# Substitutions in a minibinder against a bacterial transferase

Target, a bacterial transferase: MKKVLTYGTFDLLHHGHINLLKRAKALGDYLTVAVSTDEFNLGKGKVCTYPYEERAQILEAIRYVDKVIPESNWEQKIRDVQENDIDVFVIGDDWKGKFDFLKEYCQVVYLPRTEGISTTQIKETLSGQ

Starting binder, 76 residues: MNFSEEFKKEFEKFFKFEEEYVKQLLKFFDDKEERKKKIRKAFNIGVKYLAKKYGYDEKEVREKYKKKYEEVMKKL

Co-folded model of the target and the binder:
């Protein structure tokens, strides 16, 4: 069984998130998603529309997602890879190269974003109405 | 202004997470001005969010925590 791990905020889910999750799942058999907590996000100046509990619950309902864990600190990635027996770490290519330190523990894959959609863009469109 | 103990505890937690973010910025970003810009944005958003959540004036909250914010900025 090939296990995949990806990280993200996953606020206001849209088809770009679904495409990422589908592609991540396709790299293996079991997809774990680490979802950022509200306190972790606020410390870096990020405020979500949905609280962590709701974002995690929504992801648990997505067919490509097998397990959800919290992202609550910057240091947990090596532990998450090791404790969940991860074979492939996947993240958006905005972070290209930044997680290469994980290559000692697993395969690292950077995926391109789906063009033309973002949570920021959705929020701005709704506020402009 | 007299801030509640609950508000002060939540702002202390915010700075704990922000200080961890500083460590990552130093690790992953070589440009000092970009690191400062990111922390300035995070502090401004944190003040705005927590002041609104507890019903306090942003300017008063910012002044209360100005010294702590300046201490964080010195680490960049």
């Amino acid at each position: 069984m090939k296990k995949v791990l990806t990280y993200g905020t996953f606020d206001l889910l849209h088809h770009g998130h679904i495409n990422l999750l589908k592609r991540a799942k396709a790299l293996g058999d079991y997809l774990t998603v680490a979802v950022s907590t509200d306190e972790f996000n606020l410390g870096k100046g990020k405020v979500c529309t949905y609280p962590y509990e709701e974002r995690a619950q929504i992801l648990e309902a997505i067919r490509y997602v097998d397990k959800v864990i919290p992202e609550s600190n910057w240091e947990q990635k090596i532990r998450d890879v090791q404790e969940n027996d991860i074979d492939v770490f996947v993240i958006g290519d905005d972070w290209k190269g930044k997680f290469d330190f994980l290559k000692e523990y697993c395969q690292v894959v950077y995926l391109p974003r789906t063009e033309g959609i973002s949570t920021t863009q959705i929020k701005e469109t709704l506020s402009g109405q | 202004m007299n801030f509640s103990e609950e508000f002060k505890k939540e702002f202390e937690k915010f700075f704990k997470f922000e200080e961890e973010y500083v460590k990552q910025l130093l690790k992953f970003f070589d440009d000092k001005e970009e690191r400062k810009k990111k922390i300035r944005k995070a502090f401004n958003i944190g003040v705005k969010y927590l002041a609104k959540k507890y019903g306090y004036d942003e300017k008063e909250v910012r002044e209360k925590y100005k010294k702590k914010y300046e201490e964080v900025m010195k680490k960049l």

The site comprised three parts of the target: a helix and loop spanning E39 to V47, a loop bearing S72, W74 and E75, and a patch formed by W95, K98, F99 and F101. The binder faced it with two helices.

All structures and outcomes here were computed, not measured. Each step was compared with the parent, the best design up to that point.

## F14->S

Binder F14, in helix 1, rested against target L42 and G43. The substitution was predicted to be strongly destabilizing for binding. No reliable pose emerged, probably because serine was too small and polar to cover that surface.

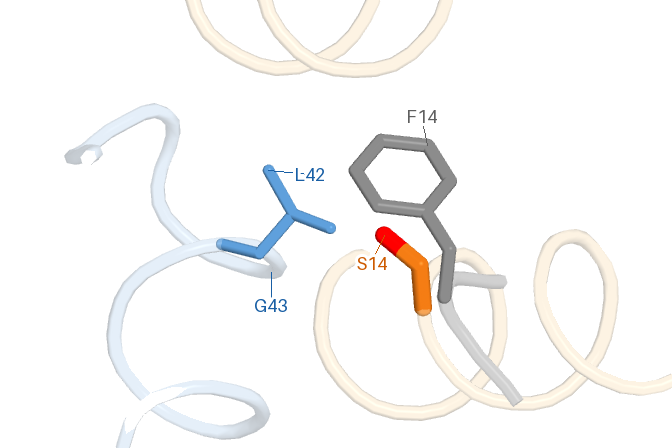
F14->S beside target L42 and G43, with the old side chain gray, the new one orange and target residues blue. Here and below, any dashes link polar atoms that lie close in one sampled model; the description keeps to bonds found in a majority of the models.

## E20->Y

Binder E20, in helix 1, lay near the like charge of target E75. The variant was a far weaker predicted binder than the parent. It could not be placed with confidence, suggesting that added bulk outweighed any relief from repulsion.

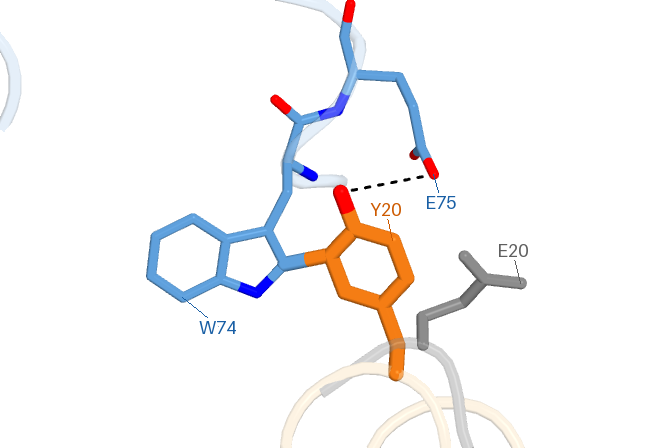
E20->Y beside target W74 and E75.

## E20->W/A42->H

Binder E20 neighboured target E75, while A42, in helix 2, touched target K44. The binder with both substitutions fell far below the parent in predicted binding. Its pose was uncertain, and either larger side chain could have crowded the interface.

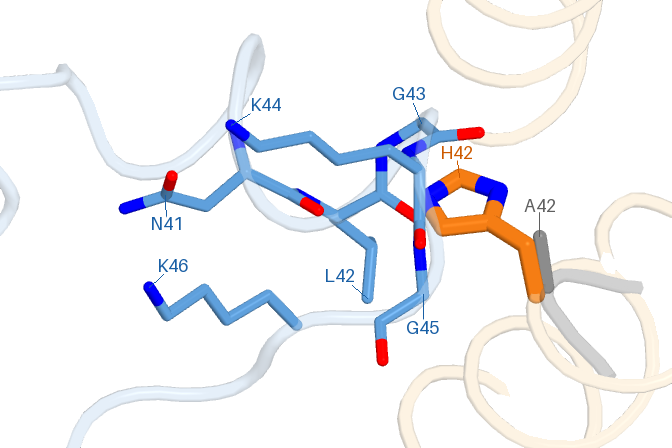
A42->H overlaid on the parent's pose, beside target N41 through K46.

## F28->M

Binder F28, late in helix 1, leaned on target K98. The modelled interaction gained strength, and this variant became the parent. M28 touched target W95 and K98 and formed a backbone hydrogen bond with K98, although binder Q24 lost its hydrogen bond to target E75. Flexible methionine may have settled more easily into this patch.

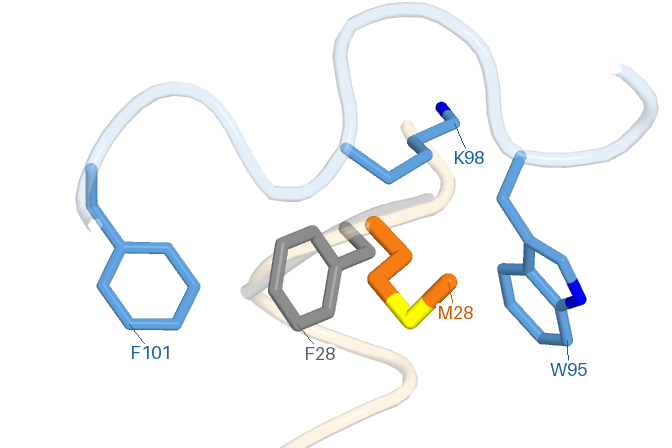
F28->M beside target W95, K98 and F101.

## E18->K/Y49->A

Binder E18, in helix 1, grazed target G43, and Y49, in helix 2, covered target L42 and V47. All told, the variant was predicted to bind far more weakly. It had no dependable pose. Lost hydrophobic cover was a plausible cause, but the lysine's effect could not be separated.

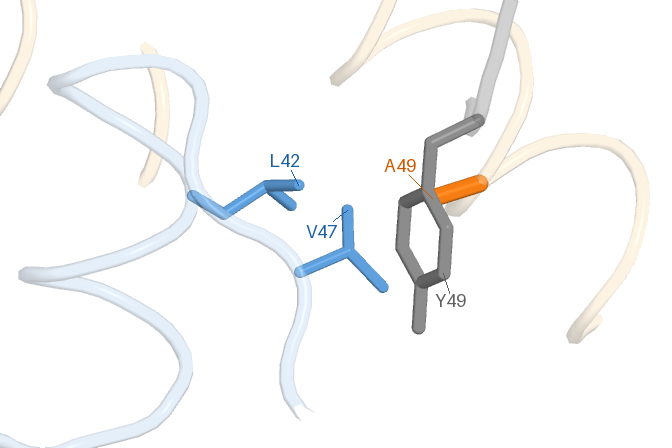
Y49->A beside target L42 and V47.

## F17->V/M28->W

Binder F17, in helix 1, contacted target E39 and F40, while M28 met target W95 and K98. The computed verdict was roughly neutral for binding, so the parent stayed.

V17 touched target F40 and G43, and W28 added target W74 but lacked the backbone hydrogen bond to K98. Binder K13 also lost contact with target E39. Gains and losses may have cancelled.

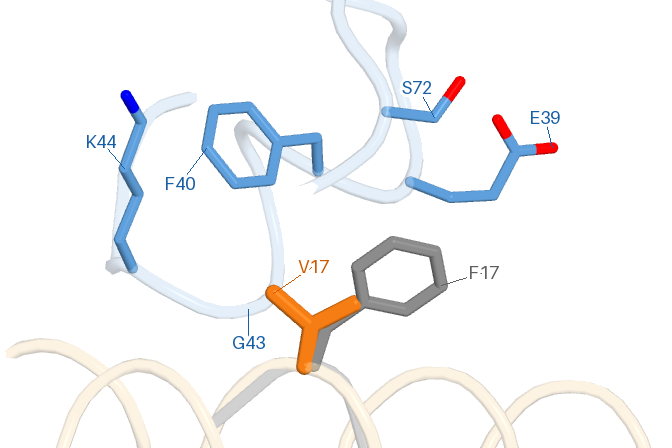
F17->V beside target E39, F40, G43, K44 and S72.

## Y21->F/Q24->S

In binder helix 1, Y21 lay against target K44 and W74, and Q24 also touched W74. This variant was a much weaker predicted binder than the parent. No convincing pose remained, perhaps owing to the missing tyrosine hydroxyl, the shorter residue at 24, or both.

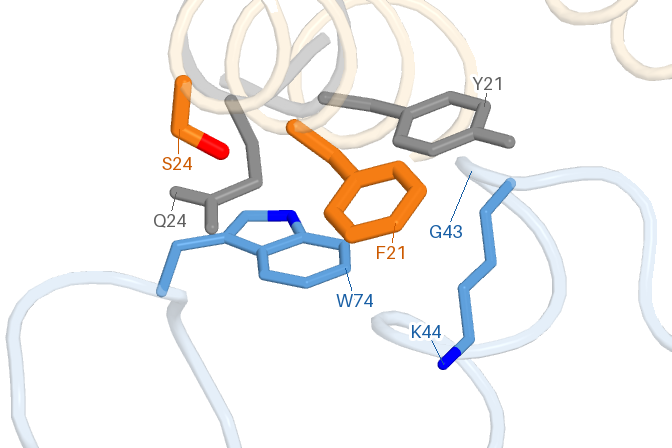
Y21->F/Q24->S overlaid on the parent's pose, beside target G43, K44 and W74.

## Y21->D

This step changed only binder Y21, which spanned target K44 and W74. The resulting binder was predicted to underperform the parent by a wide margin. Its placement was unresolved, and a short, charged aspartate presumably could not replace the ring's packing, even near a lysine.

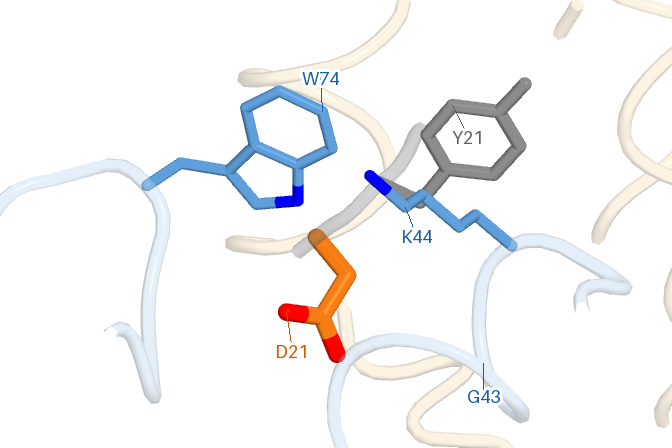
Y21->D overlaid on the parent's pose, beside target G43, K44 and W74.

## Q24->M

Binder Q24 rested on target W74. The modelled interaction kept about the parent's strength, and the variant was set aside. M24 still touched W74. Binder F17 reached target S72, and binder E20 met target N73 and hydrogen-bonded to the W74 backbone. Binder Y21 lost its W74 contact, possibly offsetting those gains.

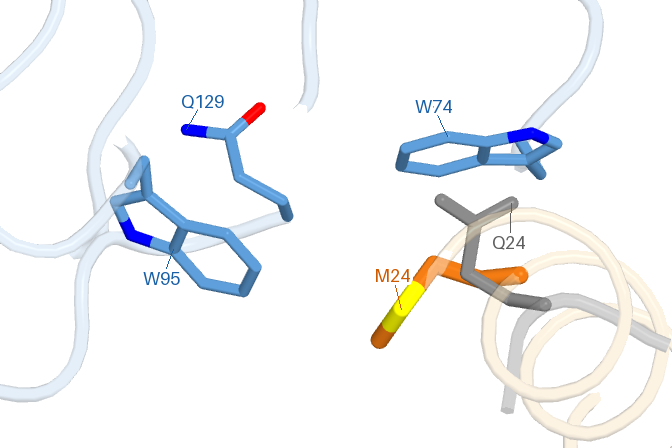
Q24->M beside target W74, W95 and Q129.

## E18->H/Y21->L

Binder E18 skimmed target G43, and Y21 contacted target K44 and W74. Overall, the variant was expected to bind much more weakly. It gave no trustworthy pose. Leucine may have been a poor stand-in for a flat ring, though histidine could also have contributed.

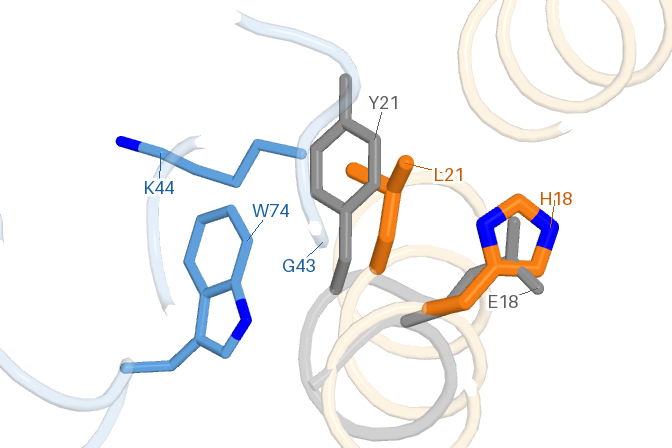
E18->H/Y21->L beside target G43, K44 and W74.

## E18->N/I45->V

Binder E18 scarcely reached target G43, while I45, in helix 2, sat against target G45. The pair was predicted to stabilize binding and was carried forward.

N18 formed a hydrogen bond to the G43 backbone, and V45 kept the G45 contact. Asparagine's amide can donate a hydrogen bond, which glutamate's carboxylate cannot. That offered a plausible explanation, but neither substitution was tested alone.

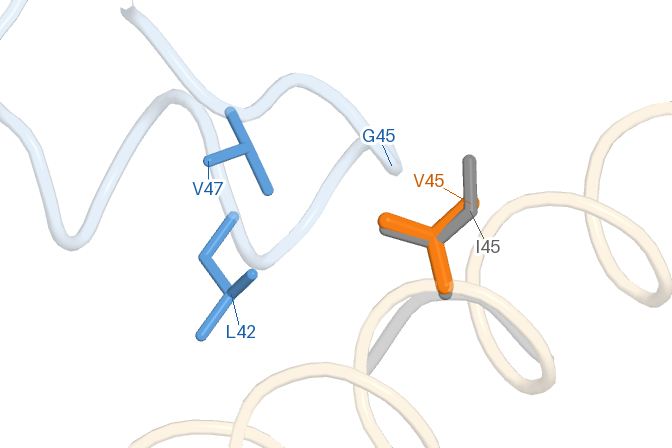
I45->V beside target L42, G45 and V47.

## Y21->Q

Binder Y21 still bridged target K44 and W74. The glutamine variant was a far weaker predicted binder than the new parent. No clear pose emerged, suggesting that hydrogen-bonding ability without the ring was insufficient.

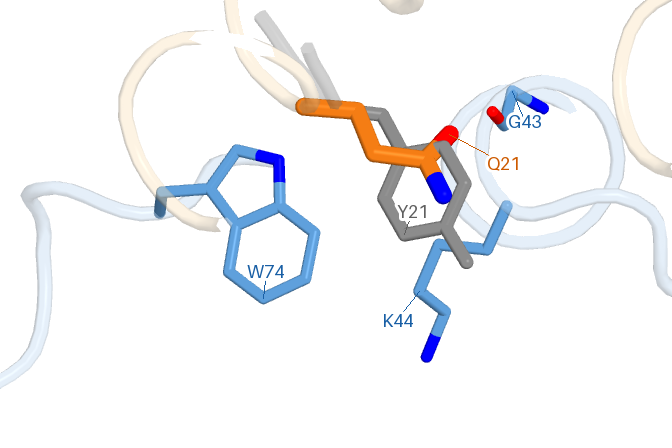
Y21->Q beside target G43, K44 and W74.

## E20->G/Q24->M

Binder E20 only brushed target W74, while Q24 packed against it. The binder with both substitutions was predicted to outbind the parent, and replaced it.

G20 and M24 made much the same contacts as their predecessors, but binder F29, in the loop, took over from M28 against target W95. Because Q24->M alone had been neutral on an earlier parent, glycine may have helped by letting the helix settle differently. Its separate effect was untested.

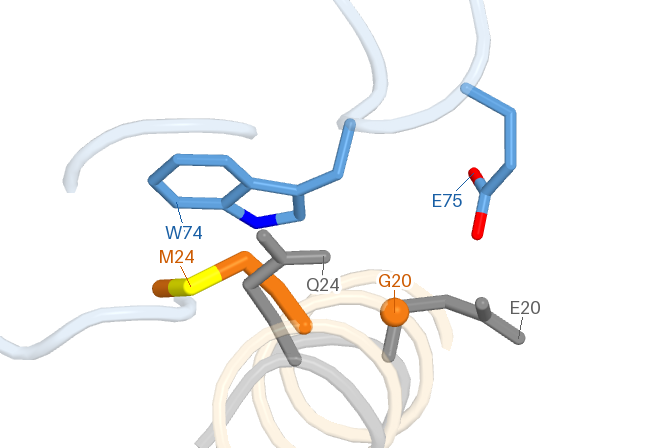
E20->G/Q24->M beside target W74 and E75.

## M24->E

Binder M24 lay on target W74. The modelled interaction lost strength against the parent. E24 still touched W74, but binder F29 lost its contacts with target W95 and K98. A charge beside the indole may have unsettled this end of the interface.

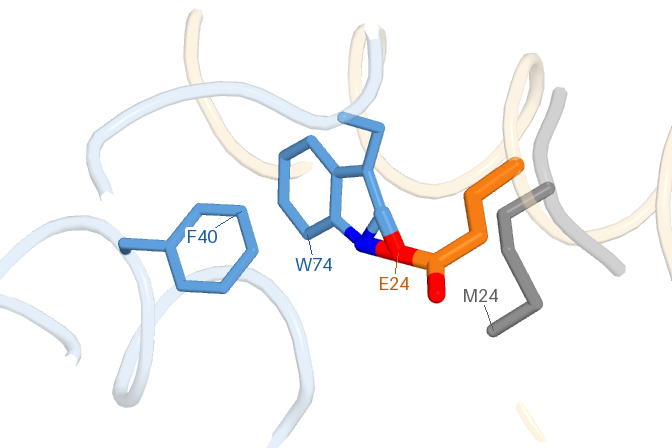
M24->E beside target F40 and W74.

## F17->L

Binder F17 covered target E39 and F40. On balance, the variant was predicted to bind more weakly. L17 kept only E39, and binder F29 lost target K98. Contact with F40 may have mattered more than aromaticity, since valine had retained it in the neutral double substitution.

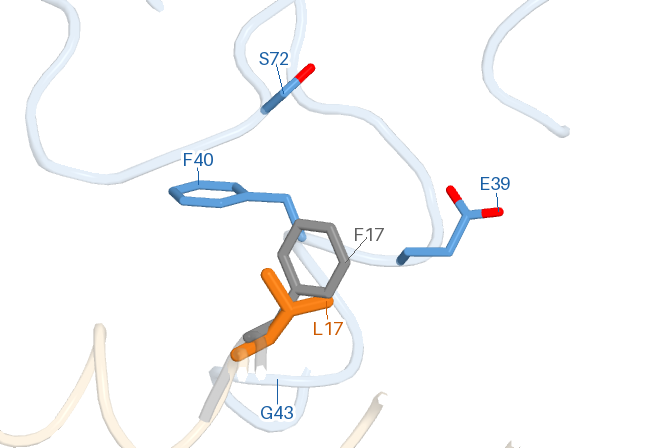
F17->L beside target E39, F40, G43 and S72.

## K13->R

Binder K13, in helix 1, touched target E39. The predicted effect on binding was about neutral, and lysine stayed. R13 kept the contact and added a salt bridge to E39, whose benefit may have been offset by the cost of shedding water.

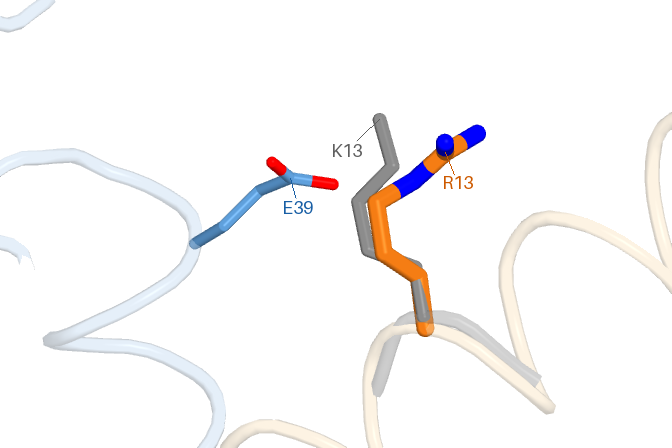
K13->R beside target E39.

## V45->R

Binder V45 sat against target G45. The variant was predicted to be about as effective a binder as the parent and was not kept. R45 preserved the contact, perhaps through its aliphatic stem, while binder M24 gained a contact with target W95 without evident benefit.

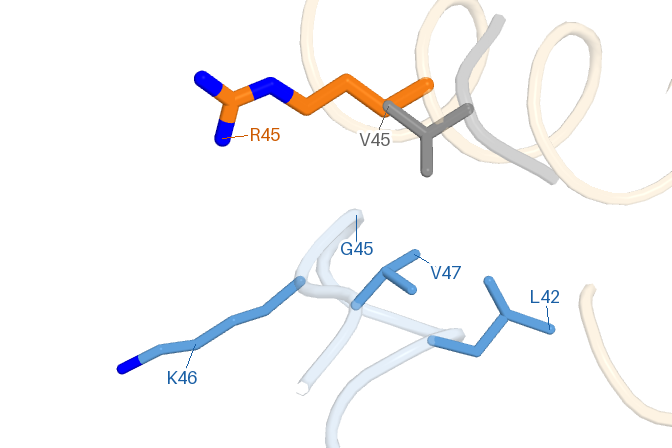
V45->R beside target L42, G45, K46 and V47.

## G20->E/Y21->R

Binder G20 lightly touched target W74, and Y21 lay against target K44 and W74. The binder with this pair greatly underperformed the parent in predicted binding. E20 made no consistent contact, while R21 retained both partners. The contacts did not explain so large a loss, though it echoed the other Y21 replacements.

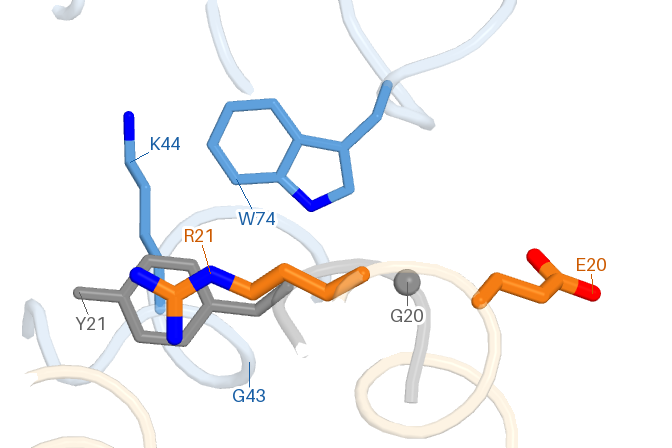
G20->E/Y21->R beside target G43, K44 and W74.

## E18->N/E20->G/Q24->M/F28->M/I45->V

The best design overall: MNFSEEFKKEFEKFFKFNEGYVKMLLKMFDDKEERKKKIRKAFNVGVKYLAKKYGYDEKEVREKYKKKYEEVMKKL

It carried these five substitutions, had a confidently modelled interface, and was predicted to bind far better than the starting binder.

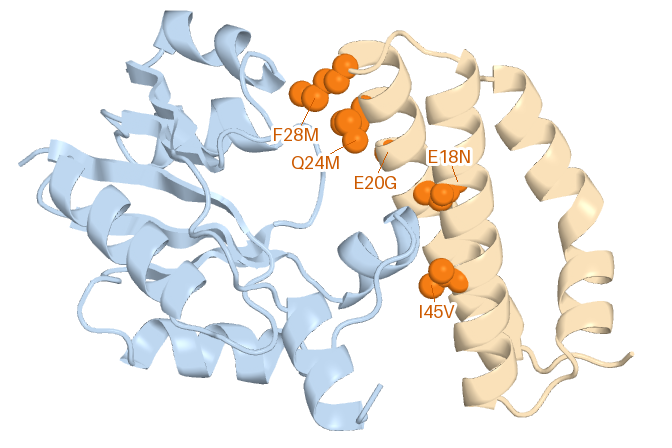
The final complex, with the target pale blue, the binder pale orange and side chains that differ from the start as orange spheres.

## What the predictions favored

The predictions favored an aromatic core on binder helix 1: F14 against target L42 and G43, F17 against E39 and F40, and Y21 against K44 and W74. Every variant lacking Y21 fared far worse.

Around that core, they favored flexible M28 near target K98 and two pairs of substitutions. One joined N18, hydrogen-bonded to the target G43 backbone, with V45. The other joined tiny G20 with nonpolar M24 beside target W74. Binder F29 covered target W95 and K98, while A42, Y49 and L50 completed the packing along the target's L42 to V47 stretch.

Arginine was tolerated at binder positions 13 and 45 without predicted gain. The predictions disfavored serine at 14, leucine at 17, bulky aromatics at 20 and glutamate at 24. Enlarging A42 or trimming Y49 also looked risky, although each was tested only alongside another substitution.